The target was the CRISPR-associated endoribonuclease Cas2.

Target sequence: MAYLVDYDIADPKRLRKVAWACEDFGLRKQYSVFFCRLSATDLVRLRSRLYDIVDLDRDQVLFRATLQAVRGPDQGNRAADRAA

Starting nanobody, numbered sequentially along the chain: DVQLVESGGGLVQPGGSLRLSCAASGRTFSDNSMGWFRQAPGKEREFVVAIIGGIIQNDAVSLEGRFTISRDNAKNTVYLQINSLRPEDTAVYYCASSPRRNFRLIGRAAGYTYWGQGTLVTVSS

In silico complex, binder last:
């Protein structure tokens, strides 16, 4: 499954750690945006890793599902299949 | 031992905005996973957005940032801000909670233990 990972991190040290974690799983598209092709296991690993880095009161990381990786990063019409 | 009460639903015009609230009582809110789901007439319950700590998961491209979750730990409350409302957003909106991090099931109803009664949002053209 393909995801856009978009983050807003208040602290420079945490920002570098978040960026480093995302580099292990995908390609930077913008300064604070990565495109990541993640298995179900990798998605859990990345979310858990970022959870341990971020400050829950100051930082935010958004995982937005997109279309299958074969179709590219801007086609995410499969999101409803992952709900409930 | 957790109770969730949604509020803020109502009748709104297309293009409008609405903020839903979900007040939690009972056990602590701060470490729980919190999510919003919705169910339109004749459709299955659909995941909207969830928050676990500072991690937010939106699951539908069709929702394109119109749905924003936020959390106020001091009030044990989560909010759902819905912008640019459309008739297809008409649904009963449910708040859900899990006492543990549910990363594997964050977009699935099965990942949540406690549910509110729902609040109806009607978008009338």
């Amino acid at each position: 499954m393909a995801y856009l990972v978009d983050y807003d991190i208040a602290d420079p040290k945490r920002l570098r750690k978040v960026a480093w974690a995302c580099e292990d799983f995908g390609l930077r598209k913008q300064y604070s945006v990565f495109f990541c092709r993640l298995s179900a296991t990798d998605l859990v690993r990345l979310r858990s890793r970022l959870y341990d880095i971020v400050d829950l009161d100051r930082d935010q990381v958004l995982f937005r599902a997109t279309l299958q990786a074969v179709r590219g990063p801007d086609q995410g019409n499969r999101a409803a299949d992952r709900a409930a | 031992d957790v109770q969730l009460v949604e509020s803020g639903g109502g009748l709104v015009q297309p293009g409008g905005s609405l903020r839903l609230s979900c007040a939690a009582s009972g056990r602590t809110f701060s470490d729980n996973s919190m999510g919003w789901f919705r169910q339109a007439p004749g459709k299955e319950r659909e995941f909207v957005v969830a928050i676990i700590g500072g991690i937010i998961q939106n699951d539908a491209v069709s929702l394109e940032g119109r749905f924003t979750i936020s959390r106020d730990n001091a009030k044990n409350t989560v909010y759902l801000q819905i912008n640019s409302l459309r008739p297809e957003d008409t649904a009963v909106y449910y708040c859900a909670s899990s006492p543990r991090r549910n990363f594997r099931l964050i977009g699935r109803a099965a990942g949540y233990t406690y549910w509110g009664q729902g609040t109806l949002v009607t978008v009338s053209s």

All structures and binding effects described here came from computational prediction, and none was measured.

The first step introduced N58D in the nanobody's CDR2, where N58 lay against target L62 and formed backbone hydrogen bonds with target F63. Predicted binding was stronger, and the variant became the incumbent. D58 kept the backbone pairing and now met target R64 in a salt bridge, which probably explained the gain: a side chain of nearly the same shape had acquired a complementary charge.

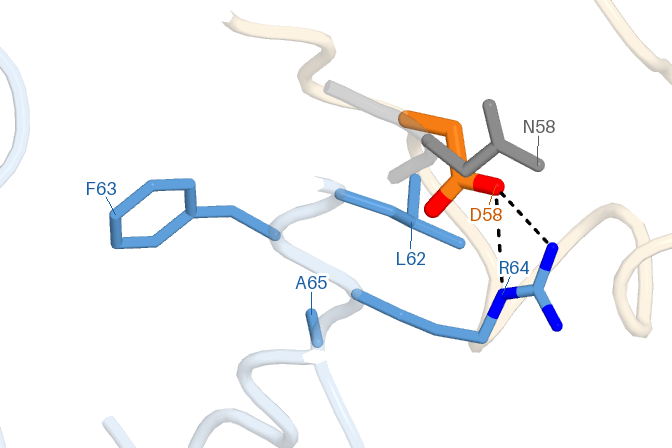
N58D beside target L62, F63, R64 and A65, with the old side chain in gray, the new one in orange and target residues in blue. In every panel, a dashed line is a polar contact in that particular model; some don't hold up in repeat predictions, and the text doesn't count them.

The second step combined G54E+D58E in CDR2. G54 had paired with the backbone of target V61, while D58 engaged F63 and R64. Predicted affinity fell sharply, and the complex could not be modelled reliably. A side chain at 54 may have crowded the backbone pairing, or the longer acid at 58 may have fitted poorly, but the two effects could not be separated.

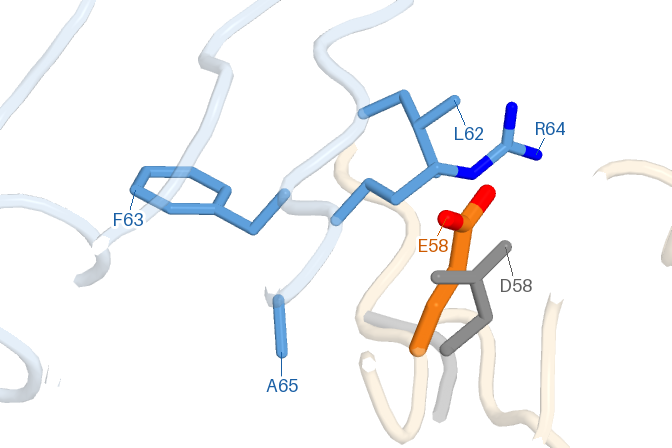
D58E, laid onto the earlier design's pose, near target L62, F63, R64 and A65.

Next came Q57D, at a CDR2 glutamine that hydrogen-bonded to target R47. The variant ranked far lower. It had no dependable binding geometry, although an acid near an arginine might have seemed attractive. Aspartate may have been too short and too polar to lie along the target side chain.

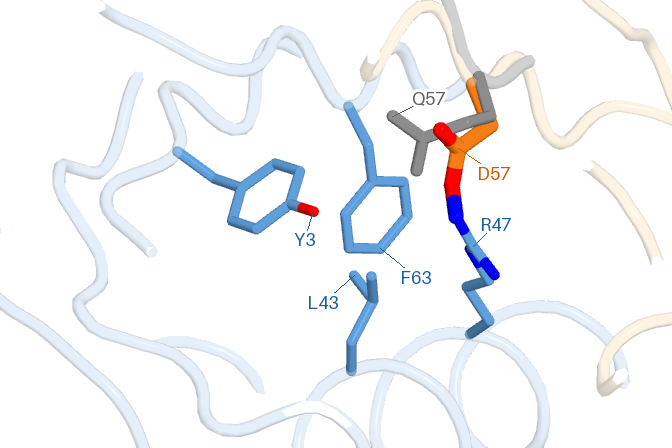
Q57D with target Y3, L43, R47 and F63.

I56L altered a CDR2 residue that rested against target Q60 and L62 and paired through its backbone with V61 and F63. Predicted affinity decreased. Leucine made the same contacts, so these did not explain the loss, though isoleucine's general preference for an extended backbone may have contributed.

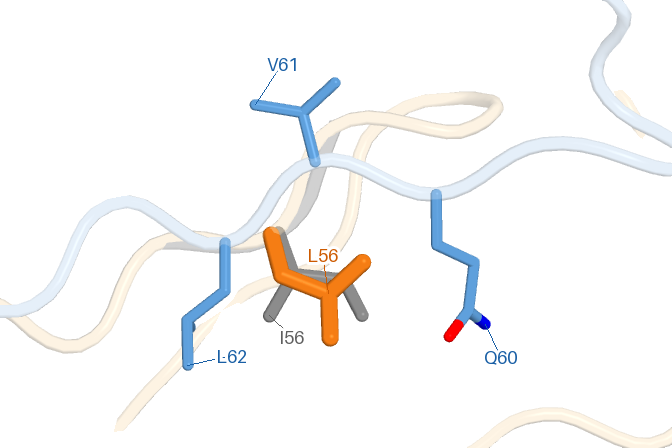
I56L with target Q60, V61 and L62.

The fifth step, F103Y, moved to CDR3. F103 sat against R47, S48 and Y51 of the target helix, and its backbone hydrogen-bonded to R47. Predicted binding was much weaker, with no trustworthy placement of the nanobody. Since only a hydroxyl had been added, the site perhaps lacked the room or the polar partner to accept it.

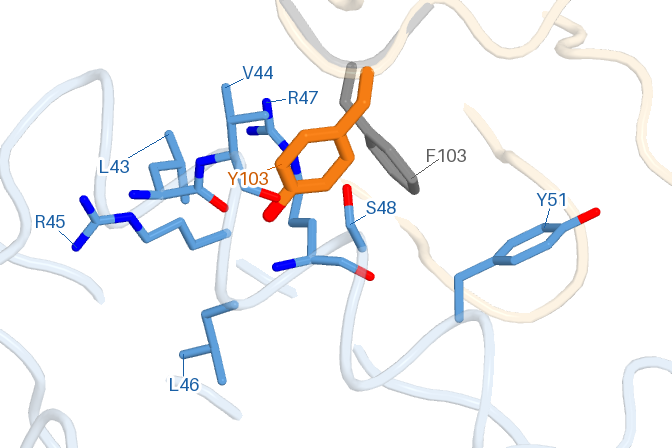
F103Y, laid onto the earlier design's pose, beside target L43 to S48 and Y51.

G53D placed an acid at a CDR2 glycine that only grazed target Y51 and L56. This design ranked far below the incumbent, and its binding mode was uncertain. Despite its minimal contact, glycine may have been needed for a tight space or for a loop conformation that other residues adopt poorly.

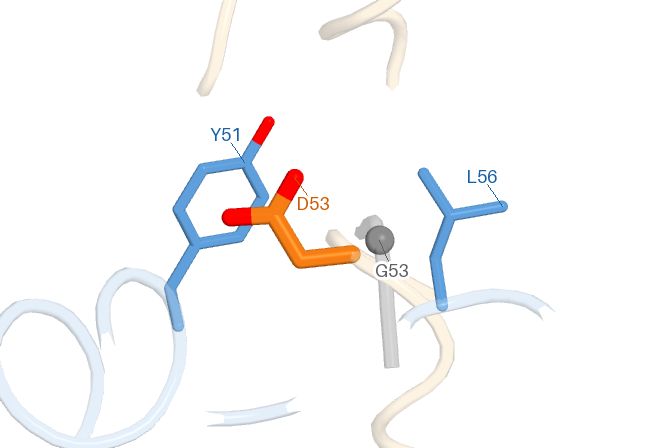
G53D, laid onto the earlier design's pose, near target Y51 and L56.

The seventh step, Q57I, replaced the glutamine hydrogen-bonded to target R47 with a branched hydrocarbon. Predicted affinity rose substantially, and the mutation was carried forward alongside N58D. I57 now lay against R47, which gained a salt bridge with nanobody D59 while losing its contact with nanobody I55 and its hydrogen bond to the F103 backbone. The likely advantage was a division of labour, with isoleucine covering the arginine's aliphatic stem and aspartate meeting its charged tip.

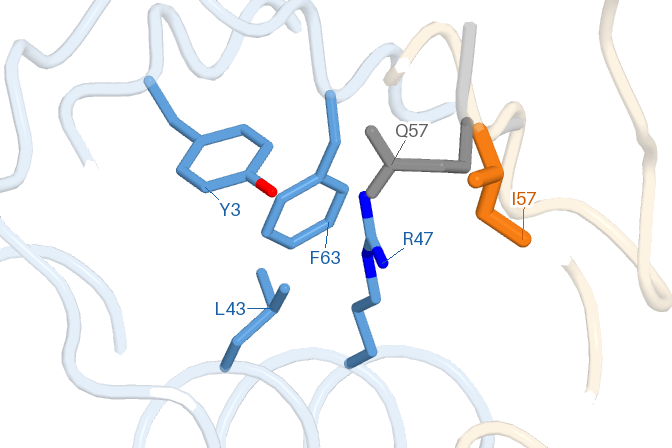
Q57I with target Y3, L43, R47 and F63.

D58Y+F103Y followed. In the incumbent, D58 formed its salt bridge with target R64 and backbone bonds with F63 and A65, while F103 touched target V44, R47, S48 and Y51. Predicted affinity dropped steeply, and no reliable complex emerged. Removing the acid could have contributed, but F103Y had already been damaging alone, leaving the effect of tyrosine at 58 unknown.

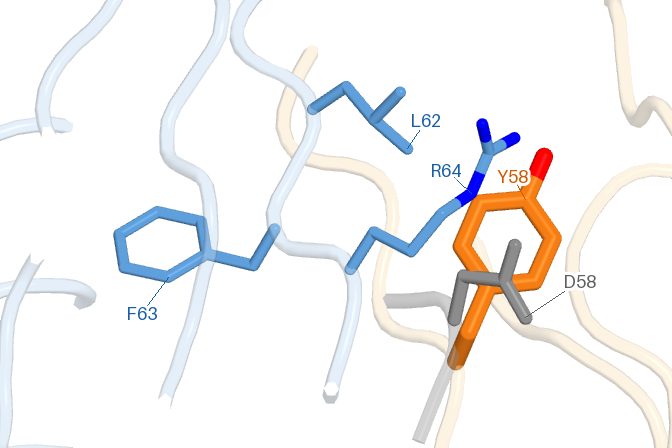
D58Y, laid onto the earlier design's pose, near target L62, F63 and R64.

I57S exchanged the nanobody isoleucine lying against target R47 for a small polar residue. Predicted binding became far weaker. Serine did hydrogen-bond to R47, as glutamine had, which suggested that nonpolar coverage was worth more at this position than a hydrogen bond.

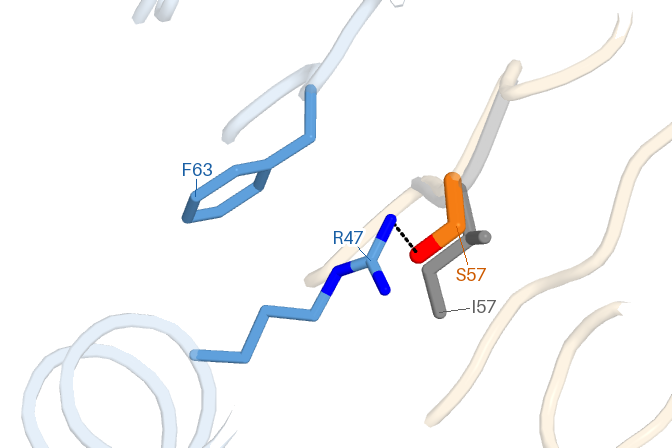
I57S with target R47 and F63.

The tenth step, I57R, put a long, basic side chain at the same contact with target R47. The variant ranked much lower and could not be positioned with confidence. Repulsion between the arginines was a plausible cause, together with the loss of isoleucine's compact nonpolar surface.

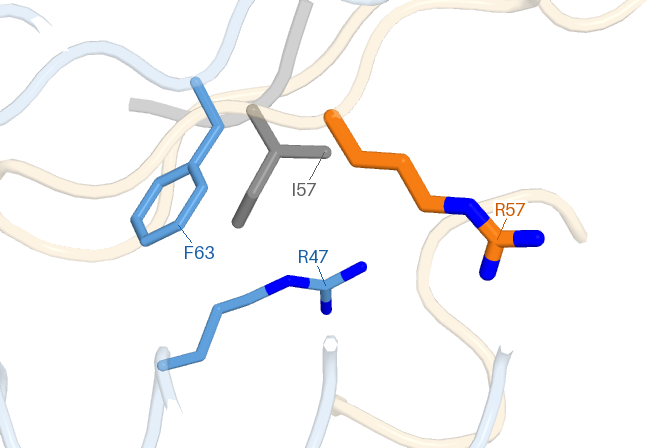
I57R with target R47 and F63.

D58N+F103L changed both the nanobody's partner for target R64 and the ring lying across target V44, R47, S48 and Y51. Predicted affinity decreased greatly. The modelled arrangement was too uncertain to assign contacts, and the loss of the charge, the ring or both could have been responsible.

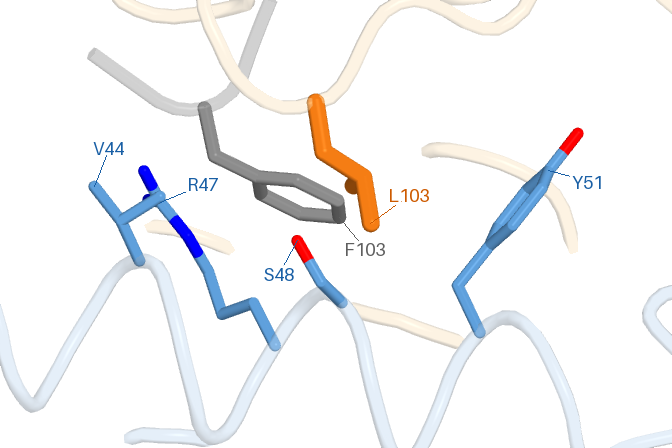
F103L with target V44, R47, S48 and Y51.

D58N was then made alone, at the aspartate that bridged to target R64 and paired with F63 and A65. Predicted binding was weaker. The backbone bonds survived but the contact with R64 disappeared, supporting the value of the negative charge. Because this decline was smaller than that of the double mutant, F103L had probably added a penalty of its own.

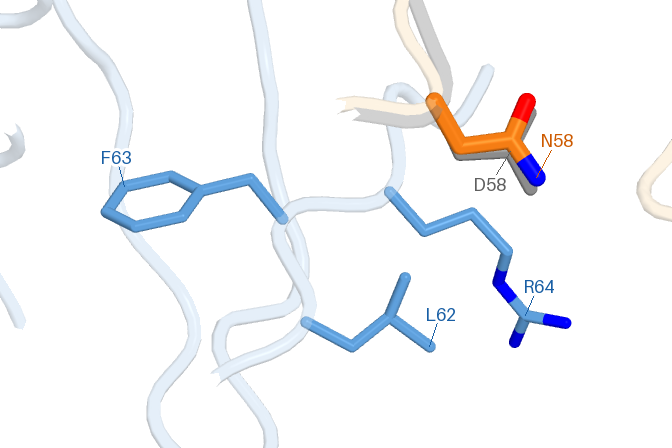
D58N with target L62, F63 and R64.

With F103V, the CDR3 ring spanning target V44, R47, S48 and Y51 gave way to a small branched side chain. Predicted affinity fell markedly. Valine reached only Y51, and the nanobody shifted on the target. Its G54 gained backbone bonding with target L56, and its I55 picked up target V54 and L56 but left L50. Nanobody I56 also lost target Q60, and framework N73 lost its hydrogen bond to target D57. The phenyl ring thus appeared to help hold the whole binder in position.

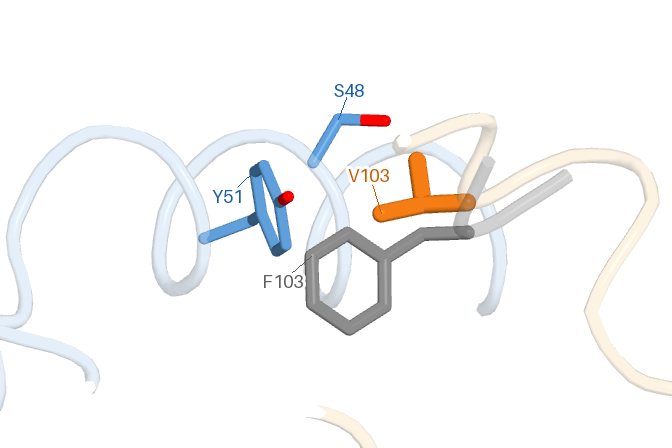
F103V, with the old binder laid onto the new pose, near target S48 and Y51.

I56K introduced a charge at the CDR2 residue that touched target Q60 and L62 and paired with V61 and F63. Predicted affinity was essentially unchanged, and the incumbent was retained. Lysine preserved the backbone bonds and the L62 contact while hydrogen-bonding to Q60. The site was probably exposed enough for its stem to supply contact while its charge stayed near solvent.

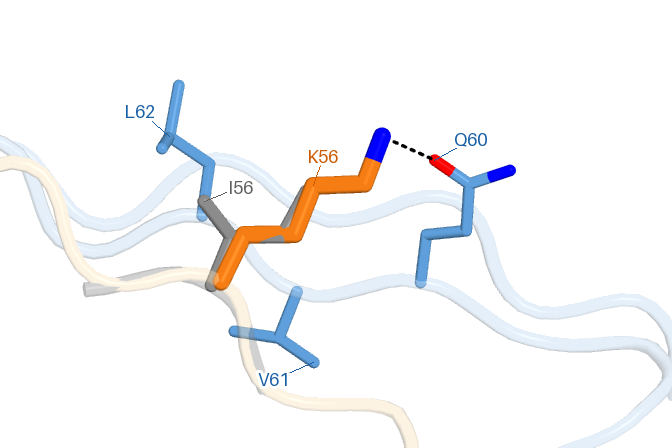
I56K with target Q60, V61 and L62.

The fifteenth step paired D59V+F103Y. In CDR2, D59 formed the salt bridge with target R47 and both touched and hydrogen-bonded to target Y3, while F103 covered the target helix from V44 to Y51. The design ranked far lower, without a credible binding geometry. Valine could not have supplied the polar interactions of D59, but the presence of F103Y prevented any separate judgement of that loss.

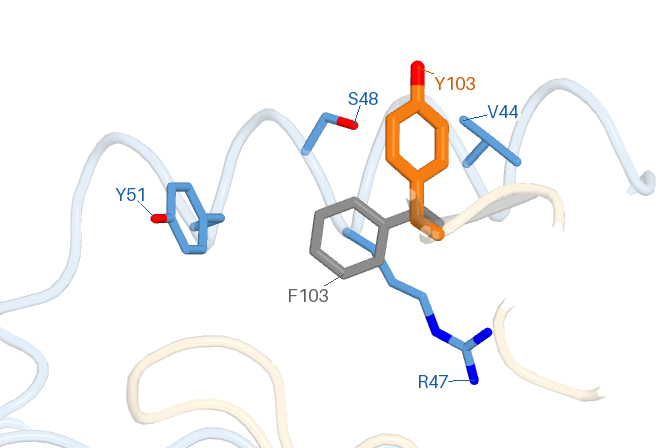
F103Y, laid onto the earlier design's pose, near target V44, R47, S48 and Y51.

I56L+R108L joined a mutation at the CDR2 contact with target Q60, V61, L62 and F63 to one at a CDR3 arginine with no persistent target contact. Predicted binding was stronger, and both mutations were kept. Nanobody L56 reproduced the isoleucine's interactions and L108 made no steady contact, so the contacts offered no explanation. I56L alone had lowered predicted affinity before Q57I was present, and R108L was never tried alone, so neither could be credited individually.

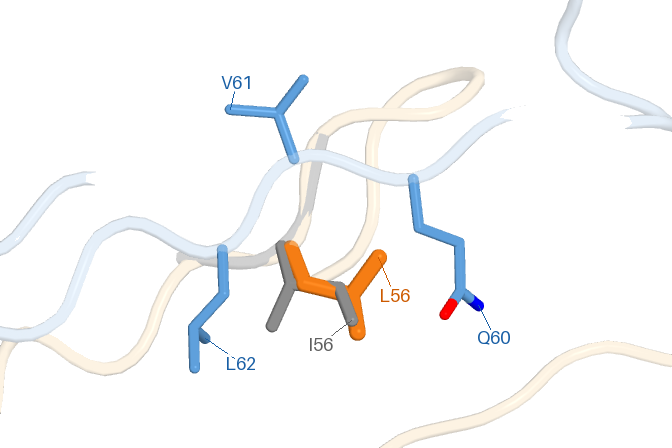
I56L beside target Q60, V61 and L62.

The best design overall carried I56L+Q57I+N58D+R108L. It ranked far higher than the starting nanobody, and its interface was predicted with confidence.

Final sequence: DVQLVESGGGLVQPGGSLRLSCAASGRTFSDNSMGWFRQAPGKEREFVVAIIGGILIDDAVSLEGRFTISRDNAKNTVYLQINSLRPEDTAVYYCASSPRRNFRLIGLAAGYTYWGQGTLVTVSS

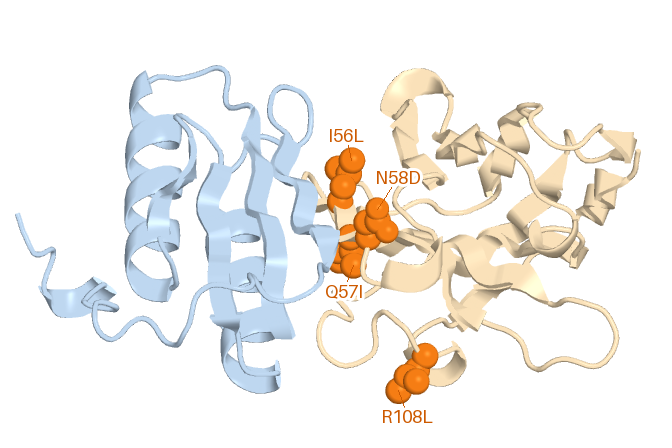
The whole final complex, with the target in pale blue, the nanobody in pale orange and side chains that differ from the start as orange spheres.

Taken together, the predictions favored a binder whose CDR2 backbone, at positions 54, 56 and 58, paired with the target strand at V61, F63 and A65. They favored compact hydrophobic bulk at 57 against target R47, aspartate at 58 for target R64, and phenylalanine at 103 across the target helix. Position 56 was more permissive, accepting isoleucine, lysine or, alongside R108L, leucine. The best design also retained nanobody I55 against target L50, Y51, V61 and F63, and salt bridges from nanobody D59 to target R47 and from R101 to target D52, although none of these residues was varied alone.

The predictions disfavored small polar or charged residues at 57, loss of the charge at 58, and either an added hydroxyl or a smaller aliphatic side chain at 103. They also argued for keeping glycine at 53 and, less certainly, at 54, where the only substitution had come with another mutation.